The target is an antitoxin, with this sequence: MKRIEINKYIVADPQVCHGKPTFVGTRVMVWQVLEMLSAGESSKQIMEAFSSLTERHIKAALDYASSITREGYVVINPKIQVPA

The starting antibody Fv, numbered sequentially along each chain, is: VH: QVQLQESGPGLVKPSETLSLTCTVSGGSVSSSLYDWGWIRQPPGKGLEWIGSIDYNGDAYYNPSLKSRVTISVDTSKNQFSLKMNSMTAADTAVYYCAREGGLYDSSGTYTTADVIDYWGQGTLVTVSS VL: QSALTQPPSVSGAPGQRVAISCTGSSANIGGDLSVHWYQQLPRTAPKLLIYGNSNRPSGVPDRFSGSQSGTSASLVITGLQPEDEADYFCQSLDTKLQAYVFGTGTKVTVL

Here is the predicted structure of the unmutated complex.
């Protein structure tokens, strides 16, 4: 698996969190932030939980999710479907 | 290599609007890997970040300037621009455009997202009646 | 606007070591945020010197080094040379302001 720079704030590095998308320079996975947002947590609550993140990082997570879903759905594992 | 070039008037009258453009060559303002920023330096003084714009056209501003600044991007010309209203003598400065992004560390990890790795040469803007 | 505090000037003879401090707060340097350093030669634009606290971009000599501890960072120049005479600025993100903040700047003089 190769390292992929997804955008300014997000990278998939095989040596970090098994290659799951993380915020650059951290071990915080993008899916963790997206789940907090879907649970109704505010940007302030997310930044309190992950002090290395800013509103720009949270926006970048949404931009990434938007980009993926604009091209259709992604099947990462045929036995498990990842919600858009 | 990426190059940034500021253009615009060097003289602005008090209360009028500054308009500057940065032309990017050797790279693309549409890249999701970078934000594009404006930074200023009053003569003999330090650096102040004005604001930045991402590839989607969403801008972020220094809170101290937010009320009078607009940054925009024109992907067809590979340019981004600064508009600053209500100029005063205190706004006299060298204005730089800049690229903001990440770099690899010595271990080969892409670890920083907020580095200013390329700067324009700067353009002096004087506010004078 | 918050700024990171730097000494206004430091000086040294050729071959000596100088250090430049950069002092911030828990909203920036002390908040797990990286410090970057820029060198500004007279009448030129700043140039990236150190990023991510301690990394050197290609072309920057190894006599330049950076470190961070607590709410402070330090740039060290060993083997000081005449061409090192310049202004040096630190920079960090400030999460309270949601803004980049720069240090007040340090002029390095080579005696």
């Amino acid at each position: 698996m190769k390292r992929i720079e997804i955008n300014k704030y997000i990278v998939a590095d095989p040596q970090v969190c098994h290659g799951k998308p993380t915020f650059v320079g951290t071990r915080v996975m993008v899916w963790q932030v997206l789940e907090m947002l879907s649970a109704g947590e505010s940007s302030k609550q997310i930044m309190e939980a992950f002090s290395s993140l800013t509103e720009r990082h949270i926006k970048a997570a949404l931009d990434y999710a938007s980009s993926i879903t604009r091209e259709g759905y992604v099947v990462i594992n045929p036995k498990i479907q990842v919600p858009a | 290599q990426v190059q940034l070039q500021e253009s615009g008037p060097g003289l602005v009258k008090p209360s009028e609007t500054l308009s500057l453009t940065c032309t990017v060559s050797g790279g693309s303002v549409s890249s999701s890997l970078y934000d594009w920023g404006w930074i200023r330096q009053p003569p003999g003084k330090g650096l102040e970040w004005i604001g930045s714009i991402d590839y989607n056209g969403d801008a972020y501003y220094n809170p101290s300037l937010k009320s009078r600044v607009t940054i925009s991007v024109d992907t067809s010309k590979n340019q981004f621009s600064l508009k600053m209203n209500s100029m005063t003598a205190a706004d006299t400065a060298v204005y730089y455009c800049a690229r903001e992004g990440g770099l690899y560390d010595s271990s080969g990890t892409y670890t920083t997202a907020d580095v200013i790795d390329y700067w324009g040469q700067g353009t002096l803007v004087t506010v004078s009646s | 606007q918050s700024a990171l505090t730097q000494p206004p000037s430091v000086s040294g003879a050729p071959g000596q070591r100088v250090a430049i401090s950069c002092t911030g707060s828990s909203a920036n340097i002390g908040g797990d945020l990286s410090v970057h350093w820029y060198q500004q030669l007279p009448r030129t634009a700043p140039k990236l010197l150190i990023y991510g606290n301690s990394n050197r971009p290609s072309g920057v000599p190894d006599r330049f080094s950076g470190s961070q501890s607590g709410t402070s960072a330090s740039l060290v120049i060993t083997g000081l040379q005449p061409e090192d005479e310049a202004d040096y600025f630190c920079q960090s993100l400030d999460t309270k302001l949601q803004a980049y903040v720069f240090g007040t700047g340090t002029k390095v003089t080579v005696l």

Nothing here has been measured in an assay: all structures and effects on binding are a model's predictions.

## Variant 1: H:112

The edit is T to F at position H:112, in CDR-H3 (H: and L: mark the binder's heavy and light chains, and target residues have no prefix). The threonine only grazes target V24.

The predicted verdict on this edit is essentially unchanged binding. The phenylalanine finds no lasting contact, which suggests that its ring has nothing to bury against. Contacts appear elsewhere, including H:W49 against target R56, but bring no net benefit. The starting design remains the current lead.

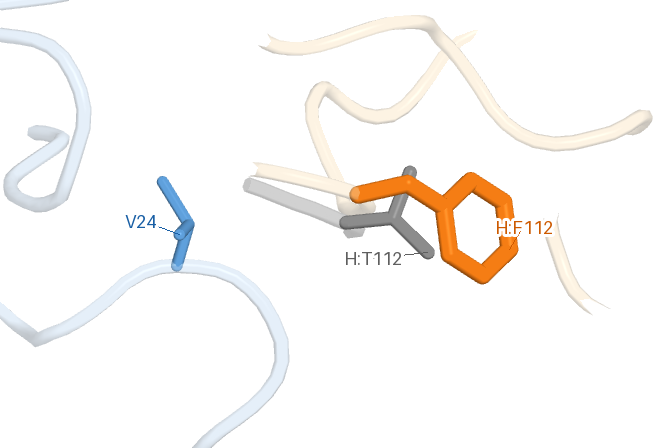
T to F at position H:112 beside target V24, with the old side chain in gray, the new one in orange and the target in blue. Dashes in these pictures mark polar contacts in a single prediction; the text goes by what most predictions agree on, which may be fewer bonds.

## Variant 2: H:35

The edit is D to N at position H:35, in CDR-H1. The aspartate lies against target K8, forms a salt bridge with it and hydrogen-bonds to Y9.

The likely effect, as modelled, is that binding gets much weaker. The binder can no longer be placed reliably on the target. Asparagine keeps the shape of aspartate but lacks its charge, so the negative charge facing K8 is probably what matters. The edit is dropped.

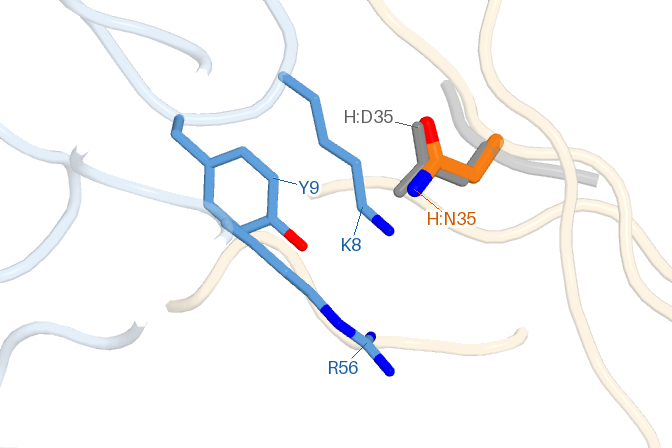
D to N at position H:35, with target K8, Y9 and R56.

## Variant 3: H:109

The edit is T to K at position H:109, in CDR-H3, where the threonine brushes target R3 and D13.

If this lysine is engineered into the binder, the target is predicted to find it a tighter partner. H:K109 makes only glancing contact with target D13 and V16, though a positive charge may suit the neighbourhood of D13. Elsewhere, H:Y60 gains a hydrogen bond to target Y9 and L:D32 settles against T26 and S52, while H:S32 loses its bond to the I6 backbone. The benefit may therefore be partly indirect. This variant becomes the current lead.

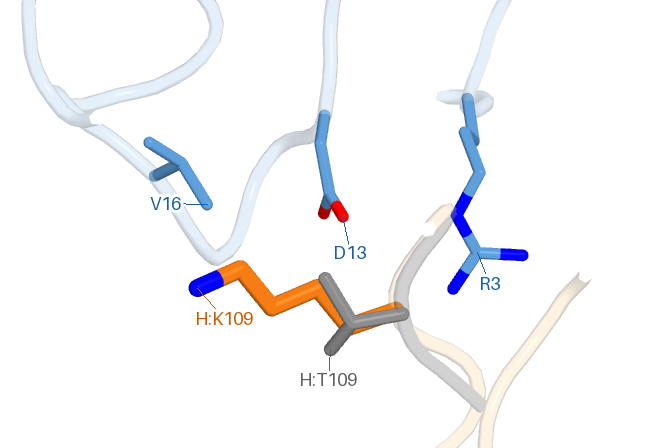
T to K at position H:109, with target R3, D13 and V16.

## Variant 4: L:34

The edit is S to G at position L:34, in CDR-L1. The serine has no consistent contact with the target.

Predicted affinity following this edit, with the current lead as reference, decreases. Glycine makes no lasting contact either, but among other shifts, H:Y60 loses its hydrogen bonds to target K8 and Y9, and H:D35 loses its bond to Y9. The serine may help support the binding surface from behind, which flexible glycine would do less well. It is retained.

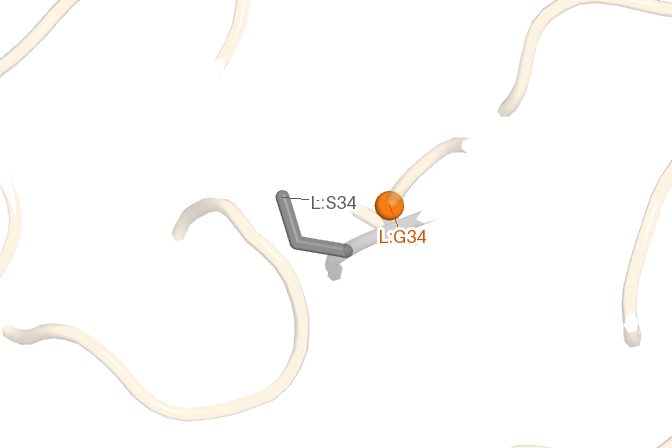
S to G at position L:34, with no target residue near enough to show.

## Variant 5: H:113

The edit is A to Q at position H:113, in CDR-H3. The alanine's methyl group rests against target K8 and Y9.

The computed verdict on the glutamine is sharply reduced binding. No dependable bound arrangement emerges. A plausible reading is that alanine fills a tight space, where a longer, polar side chain would crowd K8 and Y9. The current lead keeps its alanine.

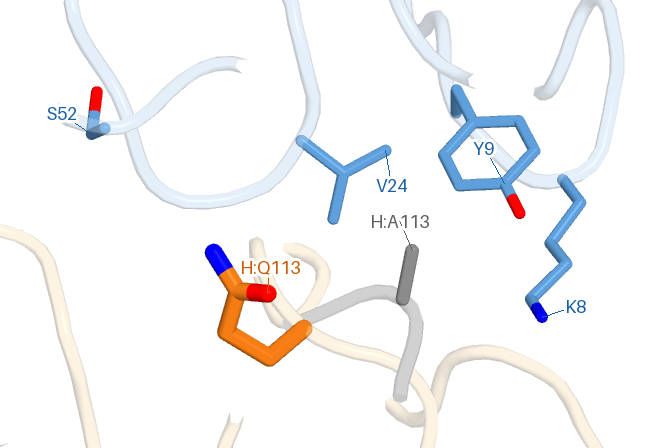
A to Q at position H:113, overlaid on the earlier design's pose, with target K8, Y9, V24 and S52.

## Variant 6: H:54 and H:100

Two edits come together: D to E at position H:54, in CDR-H2, and E to Y at position H:100, in CDR-H3. H:D54 forms salt bridges with target R56 and K59, close to the like-charged D63. H:E100 forms a salt bridge with target K8.

The expected effect of the pair is that binding gets far weaker. The model cannot settle on a structure for the complex. Tyrosine removes a charge partner of K8 and adds bulk, while the longer glutamate could misplace its charge among R56, K59 and D63. Either edit or both may be responsible, and neither is kept.

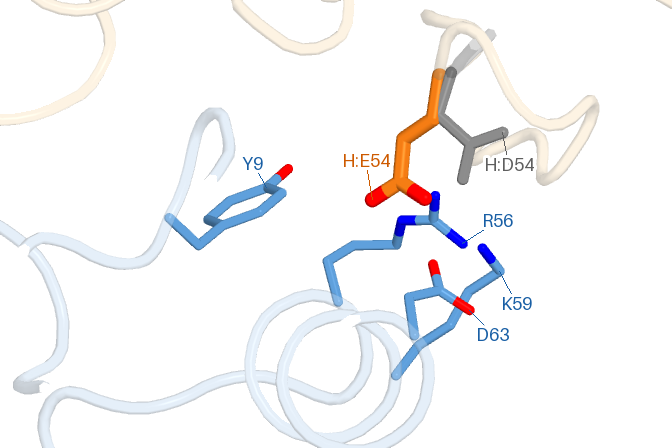
D to E at position H:54, overlaid on the earlier design's pose, with target Y9, R56, K59 and D63.

## Variant 7: H:111

The edit is T to G at position H:111, in CDR-H3. The threonine lightly touches target V24 and G25.

With glycine built in here, the target is expected to find the binder a tighter partner. The glycine skims the same residues, but its neighbours rearrange. H:Y104 now lies against target V11 and V24 and gives up its hydrogen bond to E5, while H:Y110 leaves E5 and V11. Removing a branched side chain may let the loop seat H:Y104 on this hydrophobic patch. The edit joins H:K109 in the current lead.

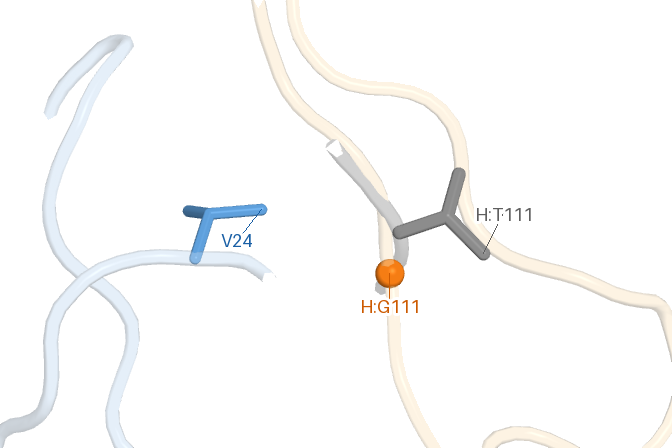
T to G at position H:111, with target V24.

## Variant 8: H:100 and H:107

The edits are E to D at position H:100 and S to T at position H:107, both in CDR-H3. The glutamate forms a salt bridge with target K8, and the serine has no persistent target contact.

Relative to the current lead, modelled affinity following these edits increases. H:D100 preserves the bridge to K8, and H:T107 still has no regular partner. Both H:D35 and H:D54 gain salt bridges to target R56. The shorter acid may let the binder's acidic residues fit better around K8 and R56, but the two edits cannot be credited separately. Both pass into the current lead.

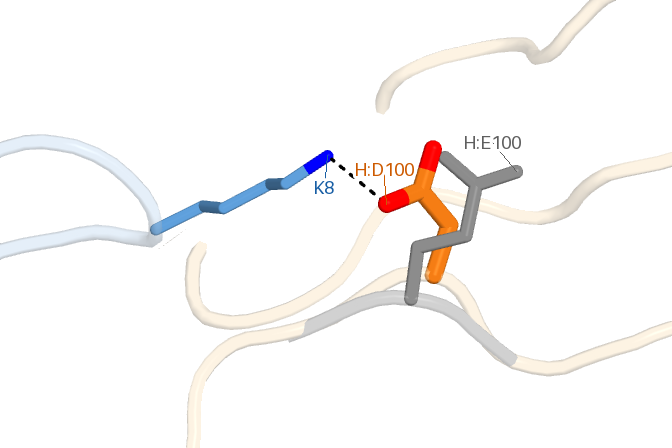
E to D at position H:100, with target K8.

## Variant 9: L:98

The edit is Q to E at position L:98, in CDR-L3. The glutamine sits against target T54 and E55 and hydrogen-bonds to the E55 backbone.

The modelled verdict on this edit is greatly reduced binding. The glutamate still touches E55, but the backbone bond is gone and like charges now sit together. H:D35 and H:Y60 also lose their bonds to target Y9. Repulsion and the loss of the amide's hydrogen-bond donor are the probable causes. Glutamine stays.

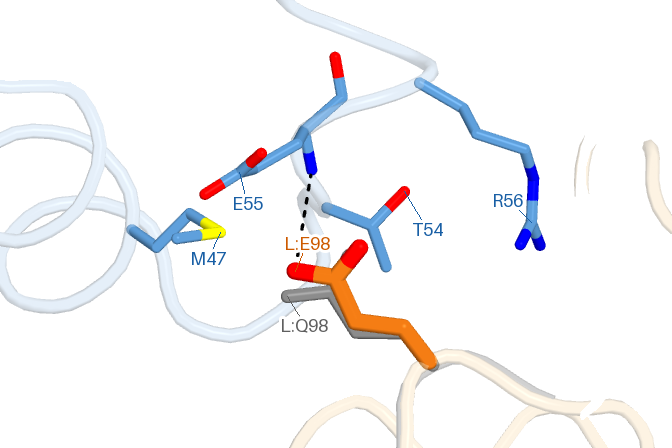
Q to E at position L:98, with target M47, T54, E55 and R56.

## Variant 10: H:111

The edit is G to I at position H:111. In the current lead, this glycine makes faint contact with target R3, V24 and G25.

The predicted effect of isoleucine is that binding gets much weaker. The complex has no trustworthy geometry from which to read contacts. Glycine fares best here, threonine less well and isoleucine worst, which suggests that the loop needs either very little bulk or a backbone shape that branched residues resist. Glycine is kept.

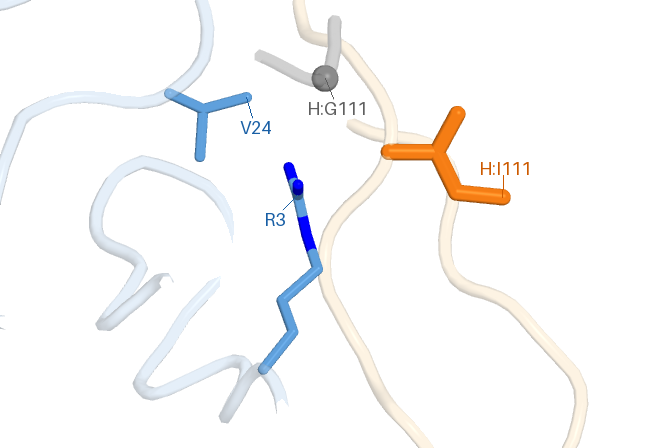
G to I at position H:111, overlaid on the earlier design's pose, with target R3 and V24.

## Variant 11: L:100

The edit is Y to W at position L:100, in CDR-L3. The tyrosine hydrogen-bonds to target K8.

If tryptophan is introduced, the target is predicted to find the binder a far looser partner. The new ring merely grazes target R56, and both this position and H:Y60 lose their bonds to K8. A new salt bridge from H:D114 to K8 does not compensate. The site seems to need the tyrosine hydroxyl, and the larger ring may also disturb its neighbours. The edit is discarded.

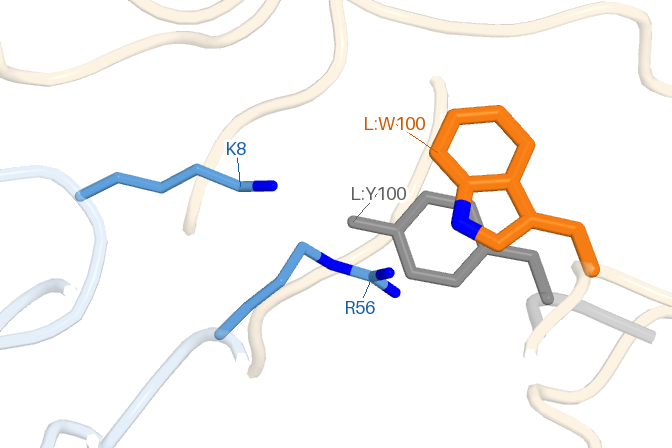
Y to W at position L:100, with target K8 and R56.

## Variant 12: H:60

The edit is Y to E at position H:60, in CDR-H2. The tyrosine hydrogen-bonds to target K8 and Y9 and leans against R56.

Computed affinity after this edit falls steeply from that of the current lead. The binder's placement becomes uncertain. Although an acid might seem suited to K8 and R56, glutamate probably lacks both the reach of tyrosine and the flat surface it offers the arginine. The current lead is unchanged.

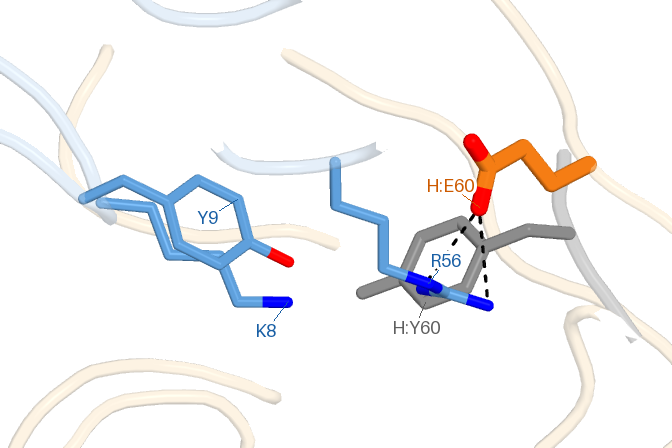
Y to E at position H:60, with target K8, Y9 and R56.

## Variant 13: H:32 and L:98

The edits are S to Q at position H:32, in CDR-H1, and Q to E at position L:98. H:S32 shares a backbone-to-backbone hydrogen bond with target K8. L:Q98 contacts target T54 and E55 and bonds to the E55 backbone.

The predicted verdict on the pair is severely reduced binding. H:Q32 keeps the bond to K8 and adds one to the target I6 backbone, but L:E98 again faces the like charge of E55. Variant 9 shows that the light-chain edit alone can account for a large loss. The heavy-chain edit does not rescue it, and its own effect is unknown. Neither is carried forward.

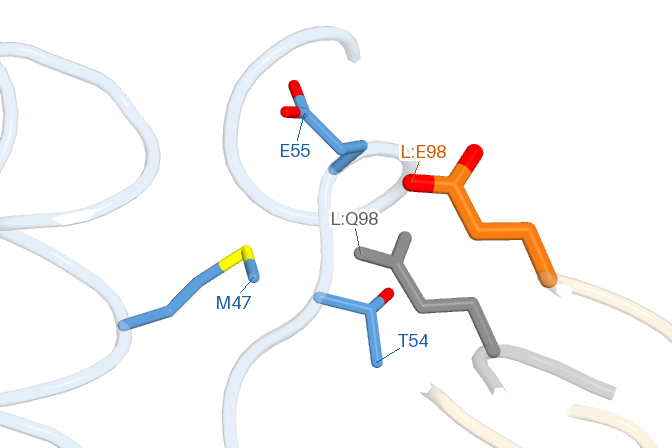
Q to E at position L:98, with target M47, T54 and E55.

## Variant 14: H:60

The edit is Y to H at position H:60, replacing the tyrosine that bonds to target K8 and Y9 and rests on R56.

The likely effect, by prediction, is that binding gets weaker. Histidine preserves the contact with R56 but loses the hydrogen bonds. The loss is milder than with glutamate, suggesting that an aromatic ring does part of the job and the hydroxyl adds to it. Tyrosine remains.

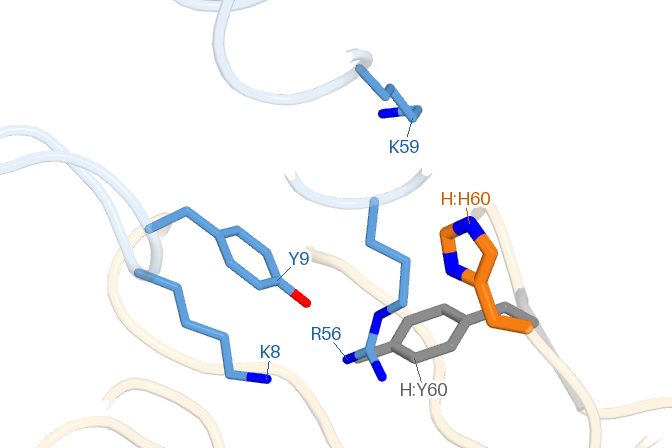
Y to H at position H:60, with target K8, Y9, R56 and K59.

## Variant 15: L:32

The edit is D to G at position L:32, in CDR-L1. The aspartate nestles against target T26 and S52.

If glycine is placed here, the target is expected to find the binder a much looser partner. The position loses its hold on the target, and L:T95 also parts from S52. Removing the side chain probably costs both contact surface and loop rigidity. The edit is not adopted.

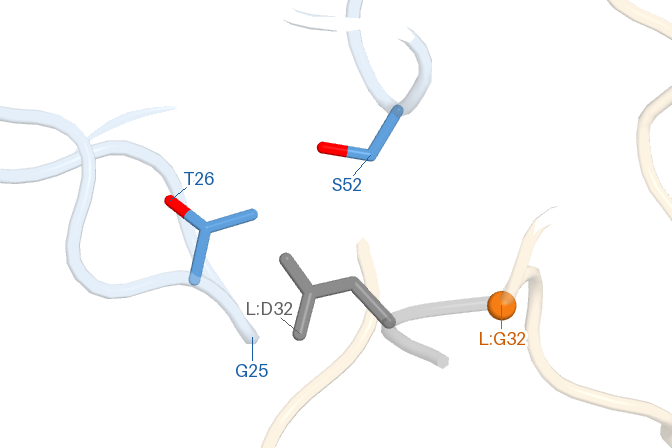
D to G at position L:32, with target G25, T26 and S52.

## What the target wants

The best design overall is variant 8, carrying E to D at position H:100, S to T at position H:107, T to K at position H:109 and T to G at position H:111. It is predicted to bind far better than the starting design, with moderate confidence in the modelled interface.

Its sequence is: VH: QVQLQESGPGLVKPSETLSLTCTVSGGSVSSSLYDWGWIRQPPGKGLEWIGSIDYNGDAYYNPSLKSRVTISVDTSKNQFSLKMNSMTAADTAVYYCARDGGLYDSTGKYGTADVIDYWGQGTLVTVSS VL: QSALTQPPSVSGAPGQRVAISCTGSSANIGGDLSVHWYQQLPRTAPKLLIYGNSNRPSGVPDRFSGSQSGTSASLVITGLQPEDEADYFCQSLDTKLQAYVFGTGTKVTVL

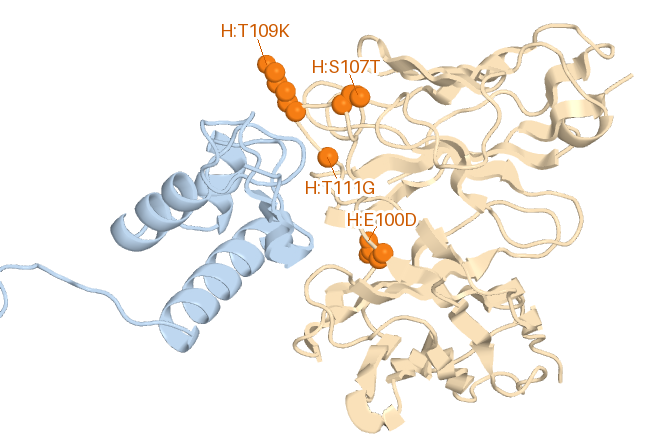
The whole final complex, with the target in pale blue, the binder in pale orange and the side chains that differ from the start as orange spheres.

The predictions favor an acidic surface facing target K8, R56 and K59, supplied by aspartates at H:35, H:54, H:58 and H:100. The evidence is clearest at H:35, while H:58 is untested. They also favor tyrosines at H:60 and L:100, which hydrogen-bond to K8, with H:Y60 reaching Y9 and R56 as well.

In CDR-H3, they favor small residues at H:111 and H:113 and lysine at H:109, with H:Y104 lying over target V11 and V24. On the light chain, they favor a neutral amide at L:98 beside target E55, aspartate at L:32 against T26 and S52, and serine at L:34.

The changes to avoid, on these predictions, are neutralizing H:35, adding bulk at H:111 or H:113, replacing H:Y60 or L:Y100, placing an acid next to target E55, and cutting L:32 or L:34 back to glycine.